Designing a minibinder against ribosomal-protein-alanine N-acetyltransferase

The target is ribosomal-protein-alanine N-acetyltransferase from Candidatus Glassbacteria, or possibly one domain of it: MPPKESRQRRKLKVKVVPLAMEHLDAVMEIEQEAFTTPWLRDSFVKLLENPATINFVALNAGRVVGYSCTWFVIDSAELGNIAVSSACQGQGVGRCLMDITMRACRRQNVESLFLEVRSSNSRAVELYEHYGFSSIGLRPGYYSDPREDALIMKLKL

The starting binder has 70 residues: MERELIAIFRREYKGRIYIIEIYREGNLYIVIVKLEGEEKPLDEFTQNSADVDRFIKFLDRYDDNFERIR

This is the structural model for those sequences.
Amino acid sequence: MPPKESRQRRKLKVKVVPLAMEHLDAVMEIEQEAFTTPWLRDSFVKLLENPATINFVALNAGRVVGYSCTWFVIDSAELGNIAVSSACQGQGVGRCLMDITMRACRRQNVESLFLEVRSSNSRAVELYEHYGFSSIGLRPGYYSDPREDALIMKLKL
Amino acid sequence: MERELIAIFRREYKGRIYIIEIYREGNLYIVIVKLEGEEKPLDEFTQNSADVDRFIKFLDRYDDNFERIR
């Protein structure tokens, strides 16, 4: 009996809209699920009050399934947070969030987009390299729980 | 509570010189972006002070786009 063929997960249909106060409860649920050291709710509230940020949620049938938070200064931006609900991972949500974030950055005349990622997260690194990011440095011991270096990656837009 | 200046960055971009001042005030940090020589800020915003080191590292990165002057 031949091995079962690997099946690509079907892409989830999502609508990407600006992150707003009404989404924060769901965002916090995903944040606490996704990270061992999650952002505080107040950090998200402050981002929504900050005109130098670009923040999105991905909605599936009206439910938040992912989000991204980006801030920019002049010609540079950092993708400070991106997460997808564990139930919806591998279905193109992260790509949708990245695509719209990059378009928003280009619209703001951002020339460079930066991010930090756990050095062991080879799937995320491969995804970012697919978008044209390259590693430009390393922050030793940047992450906790577990302690781990961060790769700093840059995309020229 | 008085604001504590913790960093100043300078960025020349498209013929303009930008000054980014970063202050700590209690549990918040305040970022002021202005043109050199002008008092009126272009932007002023606050963030949780737990995030200030990340924001400073974002400005003080390897490619030297922003020059730290304080």
């Amino acid at each position: 009996m031949p091995p079962k063929e690997s099946r690509q997960r079907r892409k989830l249909k999502v609508k990407v809209v600006p992150l707003a106060m009404e989404h924060l409860d769901a965002v916090m649920e995903i944040e606490q699920e996704a990270f061992t050291t999650p952002w505080l709710r107040d950090s998200f509230v402050k981002l929504l009050e900050n005109p130098a940020t670009i923040n999105f949620v991905a909605l599936n049938a009206g439910r938040v399934v992912g989000y991204s938070c980006t801030w920019f200064v002049i010609d540079s931006a950092e993708l400070g947070n991106i997460a997808v609900s564990s139930a919806c991972q591998g279905q193109g949500v992260g790509r949708c969030l990245m695509d719209i974030t990059m378009r928003a950055c280009r619209r703001q005349n951002v020339e460079s987009l930066f991010l930090e990622v756990r050095s062991s997260n080879s799937r995320a690194v491969e995804l970012y390299e697919h978008y044209g990011f390259s590693s430009i440095g390393l922050r030793p011991g940047y992450y906790s729980d577990p302690r781990e270096d961060a790769l700093i990656m840059k995309l020229k837009l | 509570m008085e604001r504590e200046l913790i960093a100043i960055f300078r960025r020349e971009y498209k013929g303009r010189i930008y000054i980014i001042e970063i202050y700590r005030e209690g549990n918040l940090y305040i970022v002021i972006v202005k043109l050199e020589g002008e008092e009126k800020p272009l932007d002023e915003f606050t963030q949780n002070s737990a995030d200030v080191d990340r924001f400073i590292k974002f400005l003080d990165r390897y490619d030297d786009n922003f020059e730290r002057i304080r």

The site centres on a largely hydrophobic stretch of the target, W71 to I74. The binder's strands gather around target I74, while its helix covers target W71 and V73 and the following loop reaches target F114 and K154. All structures and binding effects here are computed rather than measured, and may be mistaken. Each trial mutates the parent, the best binder so far.

Do E to R at position 44 and Q to W at position 47 make a better binder? Yes, the prediction is far better, and this becomes the parent. On the binder's fourth strand, Q47 only grazes the target, whereas W47 rests against target L47 and W71. Position 44 has no lasting contact either way, so burial of the large ring is the likelier cause, though neither mutation is tested alone.

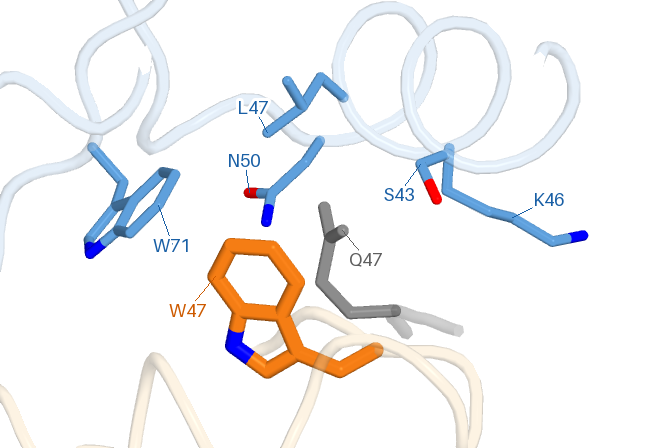
Q to W at position 47, with the old side chain gray, the new one orange, and target residues including L47 and W71 blue. Here and below, any dashes link polar atoms that lie close in one sampled model; the text follows the consensus of the predictions, so the two can differ.

Could Y to A at position 18 and Y to L at position 62 weaken the interaction? Yes, it is predicted to weaken greatly. The small A18 nearly loses touch with target I74. In the binder's loop, L62 meets target F114, giving up tyrosine's packing around target L138 and its hydrogen bond to that backbone. The binder also shifts, so the damage may extend beyond these positions.

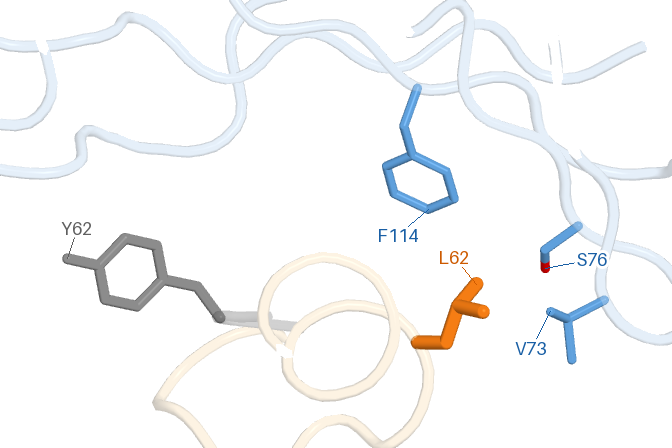
Y to L at position 62 near target V73, S76 and F114, with the old binder overlaid on the new pose.

What do I to M at position 20, R to M at position 54 and Y to R at position 62 do to the strength of the complex? They sharply reduce its predicted strength. In the parent, these positions touch target V73, W39 and L138, respectively. The variant cannot be placed reliably, so its contacts offer no explanation.

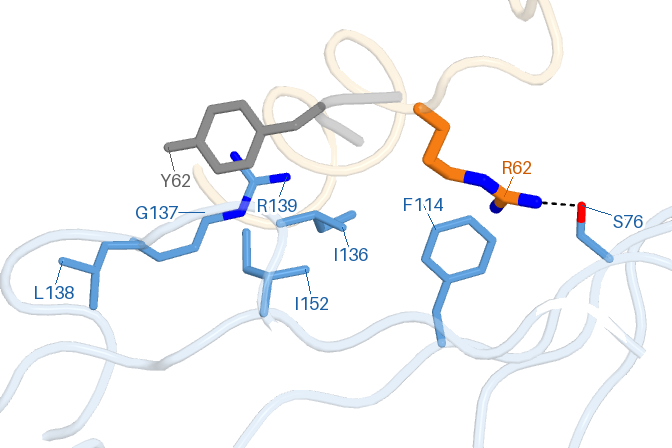
Y to R at position 62, with target F114, L138 and I152.

Does the binder improve with D to Q at position 43, A to Q at position 50 and K to R at position 57? Yes, it is predicted to bind better, and all three carry forward. On the helix, R57 keeps the backbone hydrogen bond to target R139 and adds packing there, plus packing and a hydrogen bond with target Y142. These gains may outweigh the nearby like charge. Binder Q50 now reaches target L40 properly, while Q43 stays marginal.

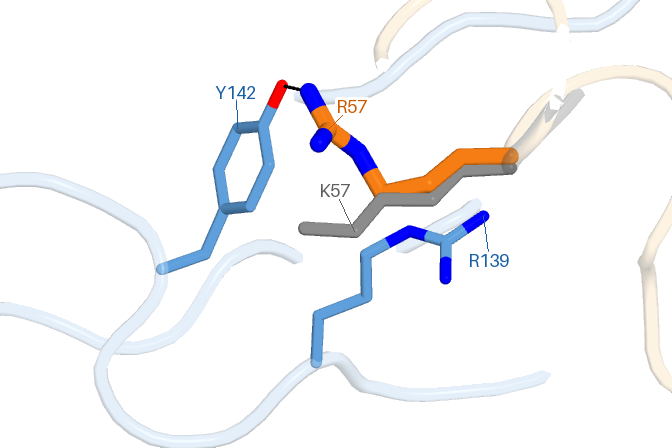
K to R at position 57 beside target R139 and Y142.

Might R to Y at position 11, Y to F at position 13 and F to Y at position 58 loosen the complex? Yes, weaker binding is expected. The binder's first strand loses the charge that pairs with target D75 and the hydroxyl suited to bonding with target E111. The binder docks differently, with Y58 on target I74, away from the strand surface that F58 covers.

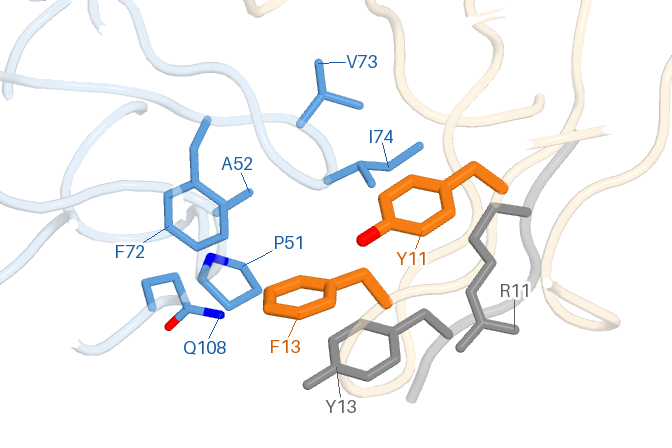
Y to F at position 13 and R to Y at position 11 near target A52, F72 and I74, with the old binder overlaid on the new pose.

How do Y to S at position 13, W to F at position 47 and N to S at position 48 affect binding? They weaken it greatly in the model. Binder S13 hydrogen bonds to target D75 but lacks tyrosine's contacts with target I74 and E111. Binder F47 leaves target L47 and W71, and S48 leaves target K46. Every side chain shrinks, suggesting a cumulative loss of packing.

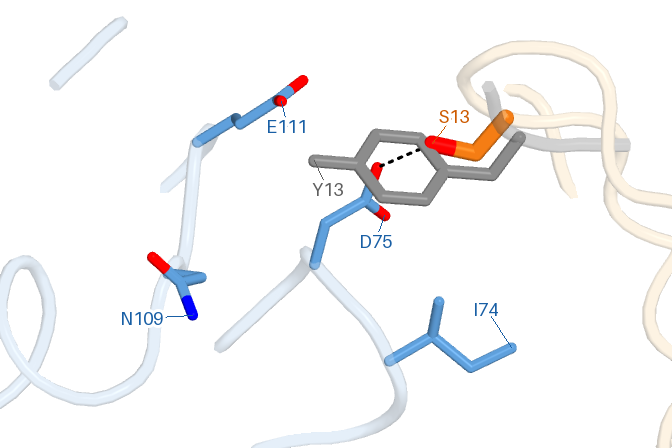
Y to S at position 13 near target I74, D75 and E111.

Is a version with R to D at position 57, R to H at position 61 and D to E at position 63 better than the parent? No, it is predicted to be poorer. Binder D57 forms a salt bridge with target R139 but loses target Y142, and H61 lets go of target F114. Binder E63 preserves the bridge to target K154. Matching charges apparently fails to repay the lost contacts.

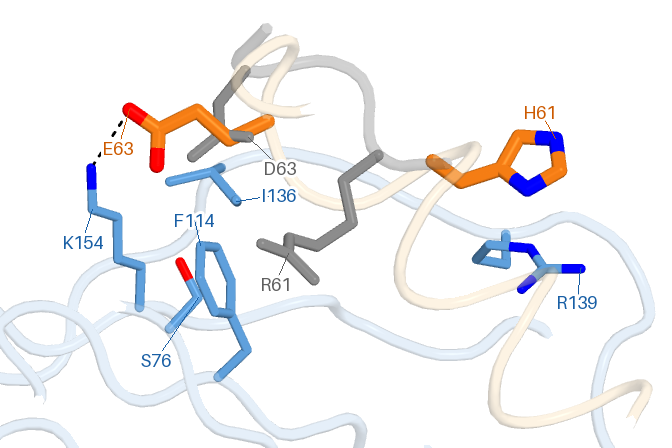
D to E at position 63 and R to H at position 61, with target F114, R139 and K154.

Could R to F at position 11, Y to F at position 13 and F to L at position 45 weaken binding? Yes, a large loss is predicted. The mutations remove polar groups facing target D75 and E111, and a ring lying on target N50 and A52. No dependable arrangement emerges for the variant, so the cause remains uncertain.

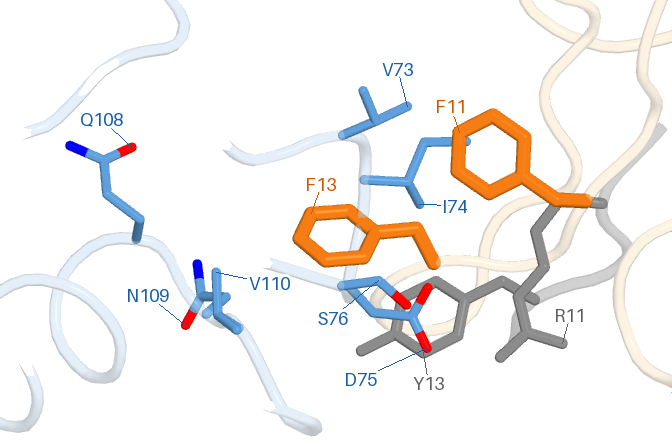
Y to F at position 13 and R to F at position 11 near target I74 and D75, with the variant overlaid on the parent's pose.

What happens with Q to K at position 50, L to I at position 59 and N to Q at position 65? Predicted binding falls steeply. In the parent, Q50 touches target L40, L59 touches target V73, and N65 hydrogen bonds to target S76. The model finds no trustworthy placement, leaving the effect of these modest-looking mutations unexplained.

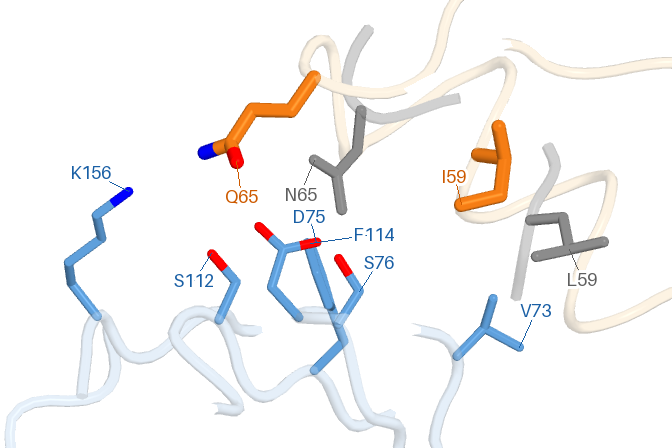
N to Q at position 65 and L to I at position 59 near target V73 and S76.

Do T to D at position 46, D to L at position 51 and Y to Q at position 62 improve on the parent? Yes, modelled binding is stronger, and this becomes the new parent. On the helix, L51 trades a hydrogen bond to target S43 for packing against target W39, a plausible partner for leucine. Binder D46 swaps a bond to target K46 for a backbone bond with target N50. Binder Y62 has already lost steady contact in the outgoing parent, so replacing it may cost little. Elsewhere, binder Q43 gains hydrogen bonds to the backbone of target F72 and I74, while W47 leaves target W71.

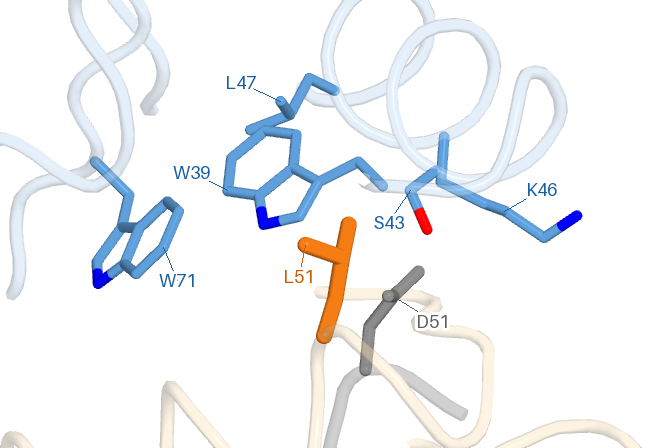
D to L at position 51 among target W39, S43 and W71.

Could R to K at position 11, R to N at position 61 and F to T at position 66 weaken the interaction? Probably not; predicted binding is similar, and the parent stays. Binder K11 retains the salt bridge to target D75, and N61 still touches target F114. Binder T66 loses the ring's contacts with target V73 and S76, which seem dispensable or offset by gains elsewhere.

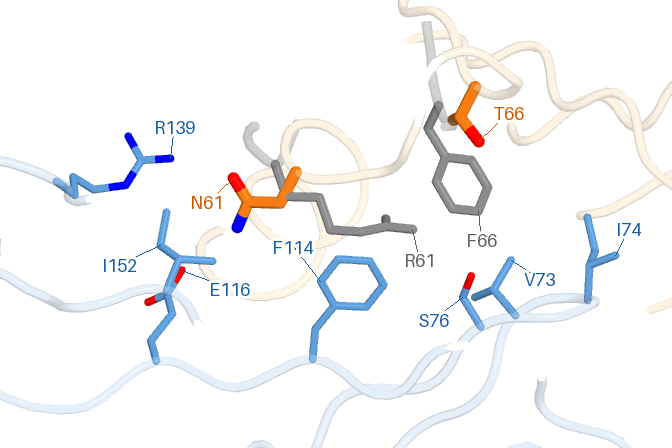
R to N at position 61 and F to T at position 66, with target V73, S76 and F114.

What do R to K at position 11, L to E at position 28 and R to N at position 61 do to the complex? Nothing notable is predicted, so none is kept. Binder K11 and N61 again hold target D75 and F114, respectively. On the third strand, E28 turns a glancing contact with target K46 into a salt bridge, perhaps worth little because water competes for both charges.

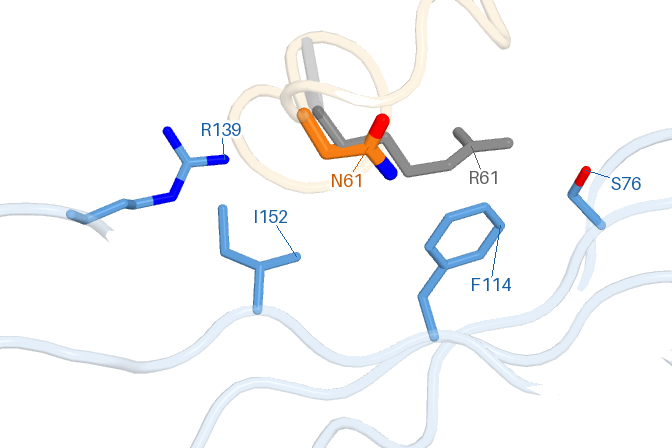
R to N at position 61 near target S76 and F114.

Is the binder better with Q to R at position 43, R to P at position 44 and F to L at position 58? No, it is expected to be far poorer. Binder R43 loses glutamine's bonds to the target backbone, and L58 no longer reaches target W71 or V73. Proline makes no lasting contact and may disturb the binder's strand. Any of the three could be responsible.

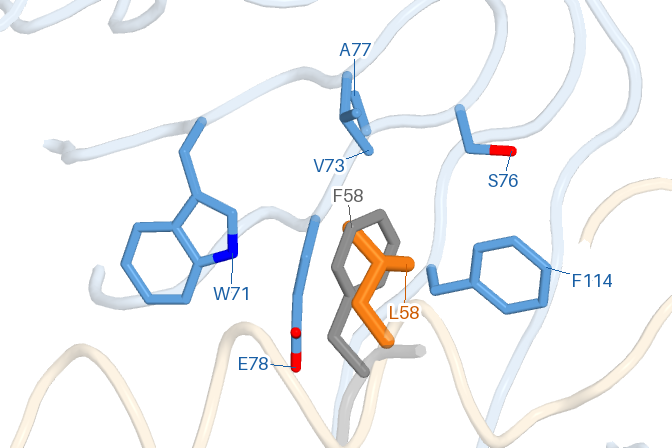
F to L at position 58 among target W71, V73, A77 and E78.

Might D to E at position 46, D to E at position 53 and R to N at position 61 weaken binding? That is unlikely; computed binding is about equal, and the parent remains. Binder E46 keeps the backbone bond to target N50, and position 53 still has no steady partner. Binder N61 exchanges a hydrogen bond to target S76 for bonds to target E116 and R139, possibly an even trade.

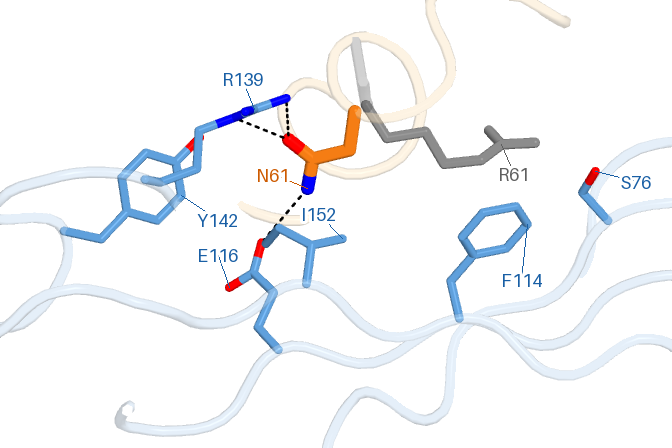
R to N at position 61 near target E116, R139 and I152.

How do F to Y at position 45, W to F at position 47 and R to N at position 61 change the complex's strength? Hardly at all in the prediction, so the parent stands. Binder F47 largely withdraws from target K46, L47 and N50, but Y45 bonds to the backbone of target F72, and N61 to target E116 and R139. These gains may compensate, or tryptophan may matter less in this parent.

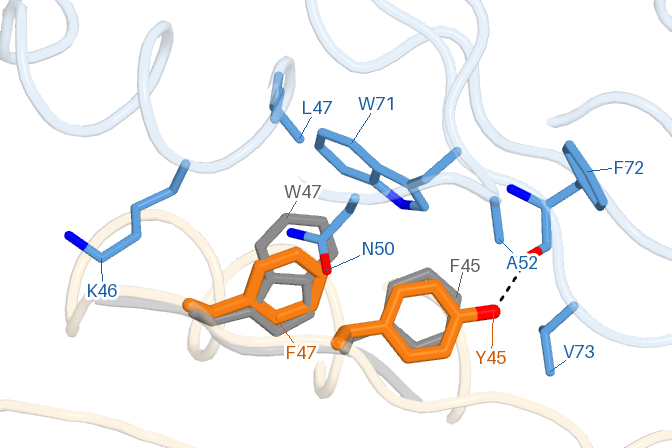
F to Y at position 45 and W to F at position 47, with target L47, N50, A52 and F72.

Do D to N at position 46, N to R at position 48 and D to Q at position 60 give a better binder? No, the prediction is far poorer. Binder N46 loses the backbone bond to target N50. In the adjoining loop, R48 replaces hydrogen bonds to target D42 and S43 with a salt bridge to that aspartate. Position 60 has little contact to lose, so disrupted polar contacts around positions 46 and 48 are a plausible cause.

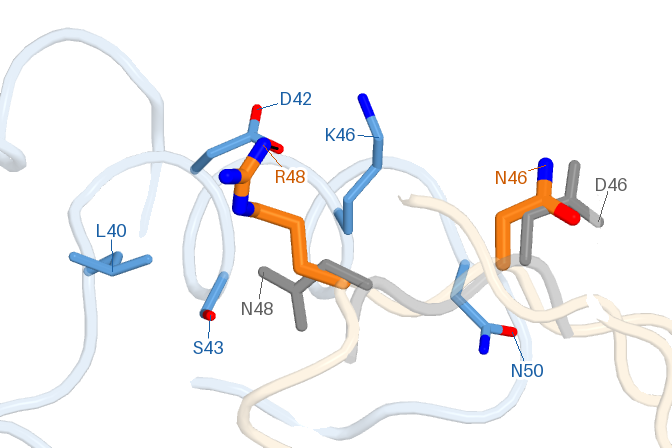
N to R at position 48 and D to N at position 46 near target D42, S43 and N50.

The best design combines the mutations of the first, fourth and tenth trials and is predicted to bind far better than the start: MERELIAIFRREYKGRIYIIEIYREGNLYIVIVKLEGEEKPLQRFDWNSQLVDRFIRFLDRQDDNFERIR

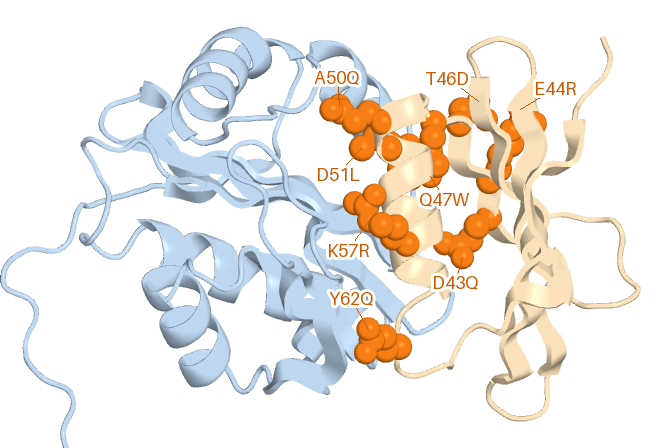
The final complex, with the target pale blue, the binder pale orange and the mutated side chains as orange spheres.

The predictions favor a hydrophobic centre: aromatic binder F55 and F58 over target W71 and V73, leucine at 51 against target W39, and a ring at 47 near target L47. Around it, they favor a positive residue at 11 for target D75, tyrosine at 13 for target I74 and E111, glutamine at 43 for the target backbone, arginine at 57 for target Y142, and an acid at 63 for target K154. Binder position 61 tolerates asparagine, and 66 appears to tolerate threonine.

Because the mutations come in groups, these individual preferences are inferences. With that caution, the predictions argue against shrinking binder Y13, Y18 or F58, stripping the polar groups from positions 11 and 13, putting proline in the fourth strand, or sacrificing packing and hydrogen bonds for a new salt bridge.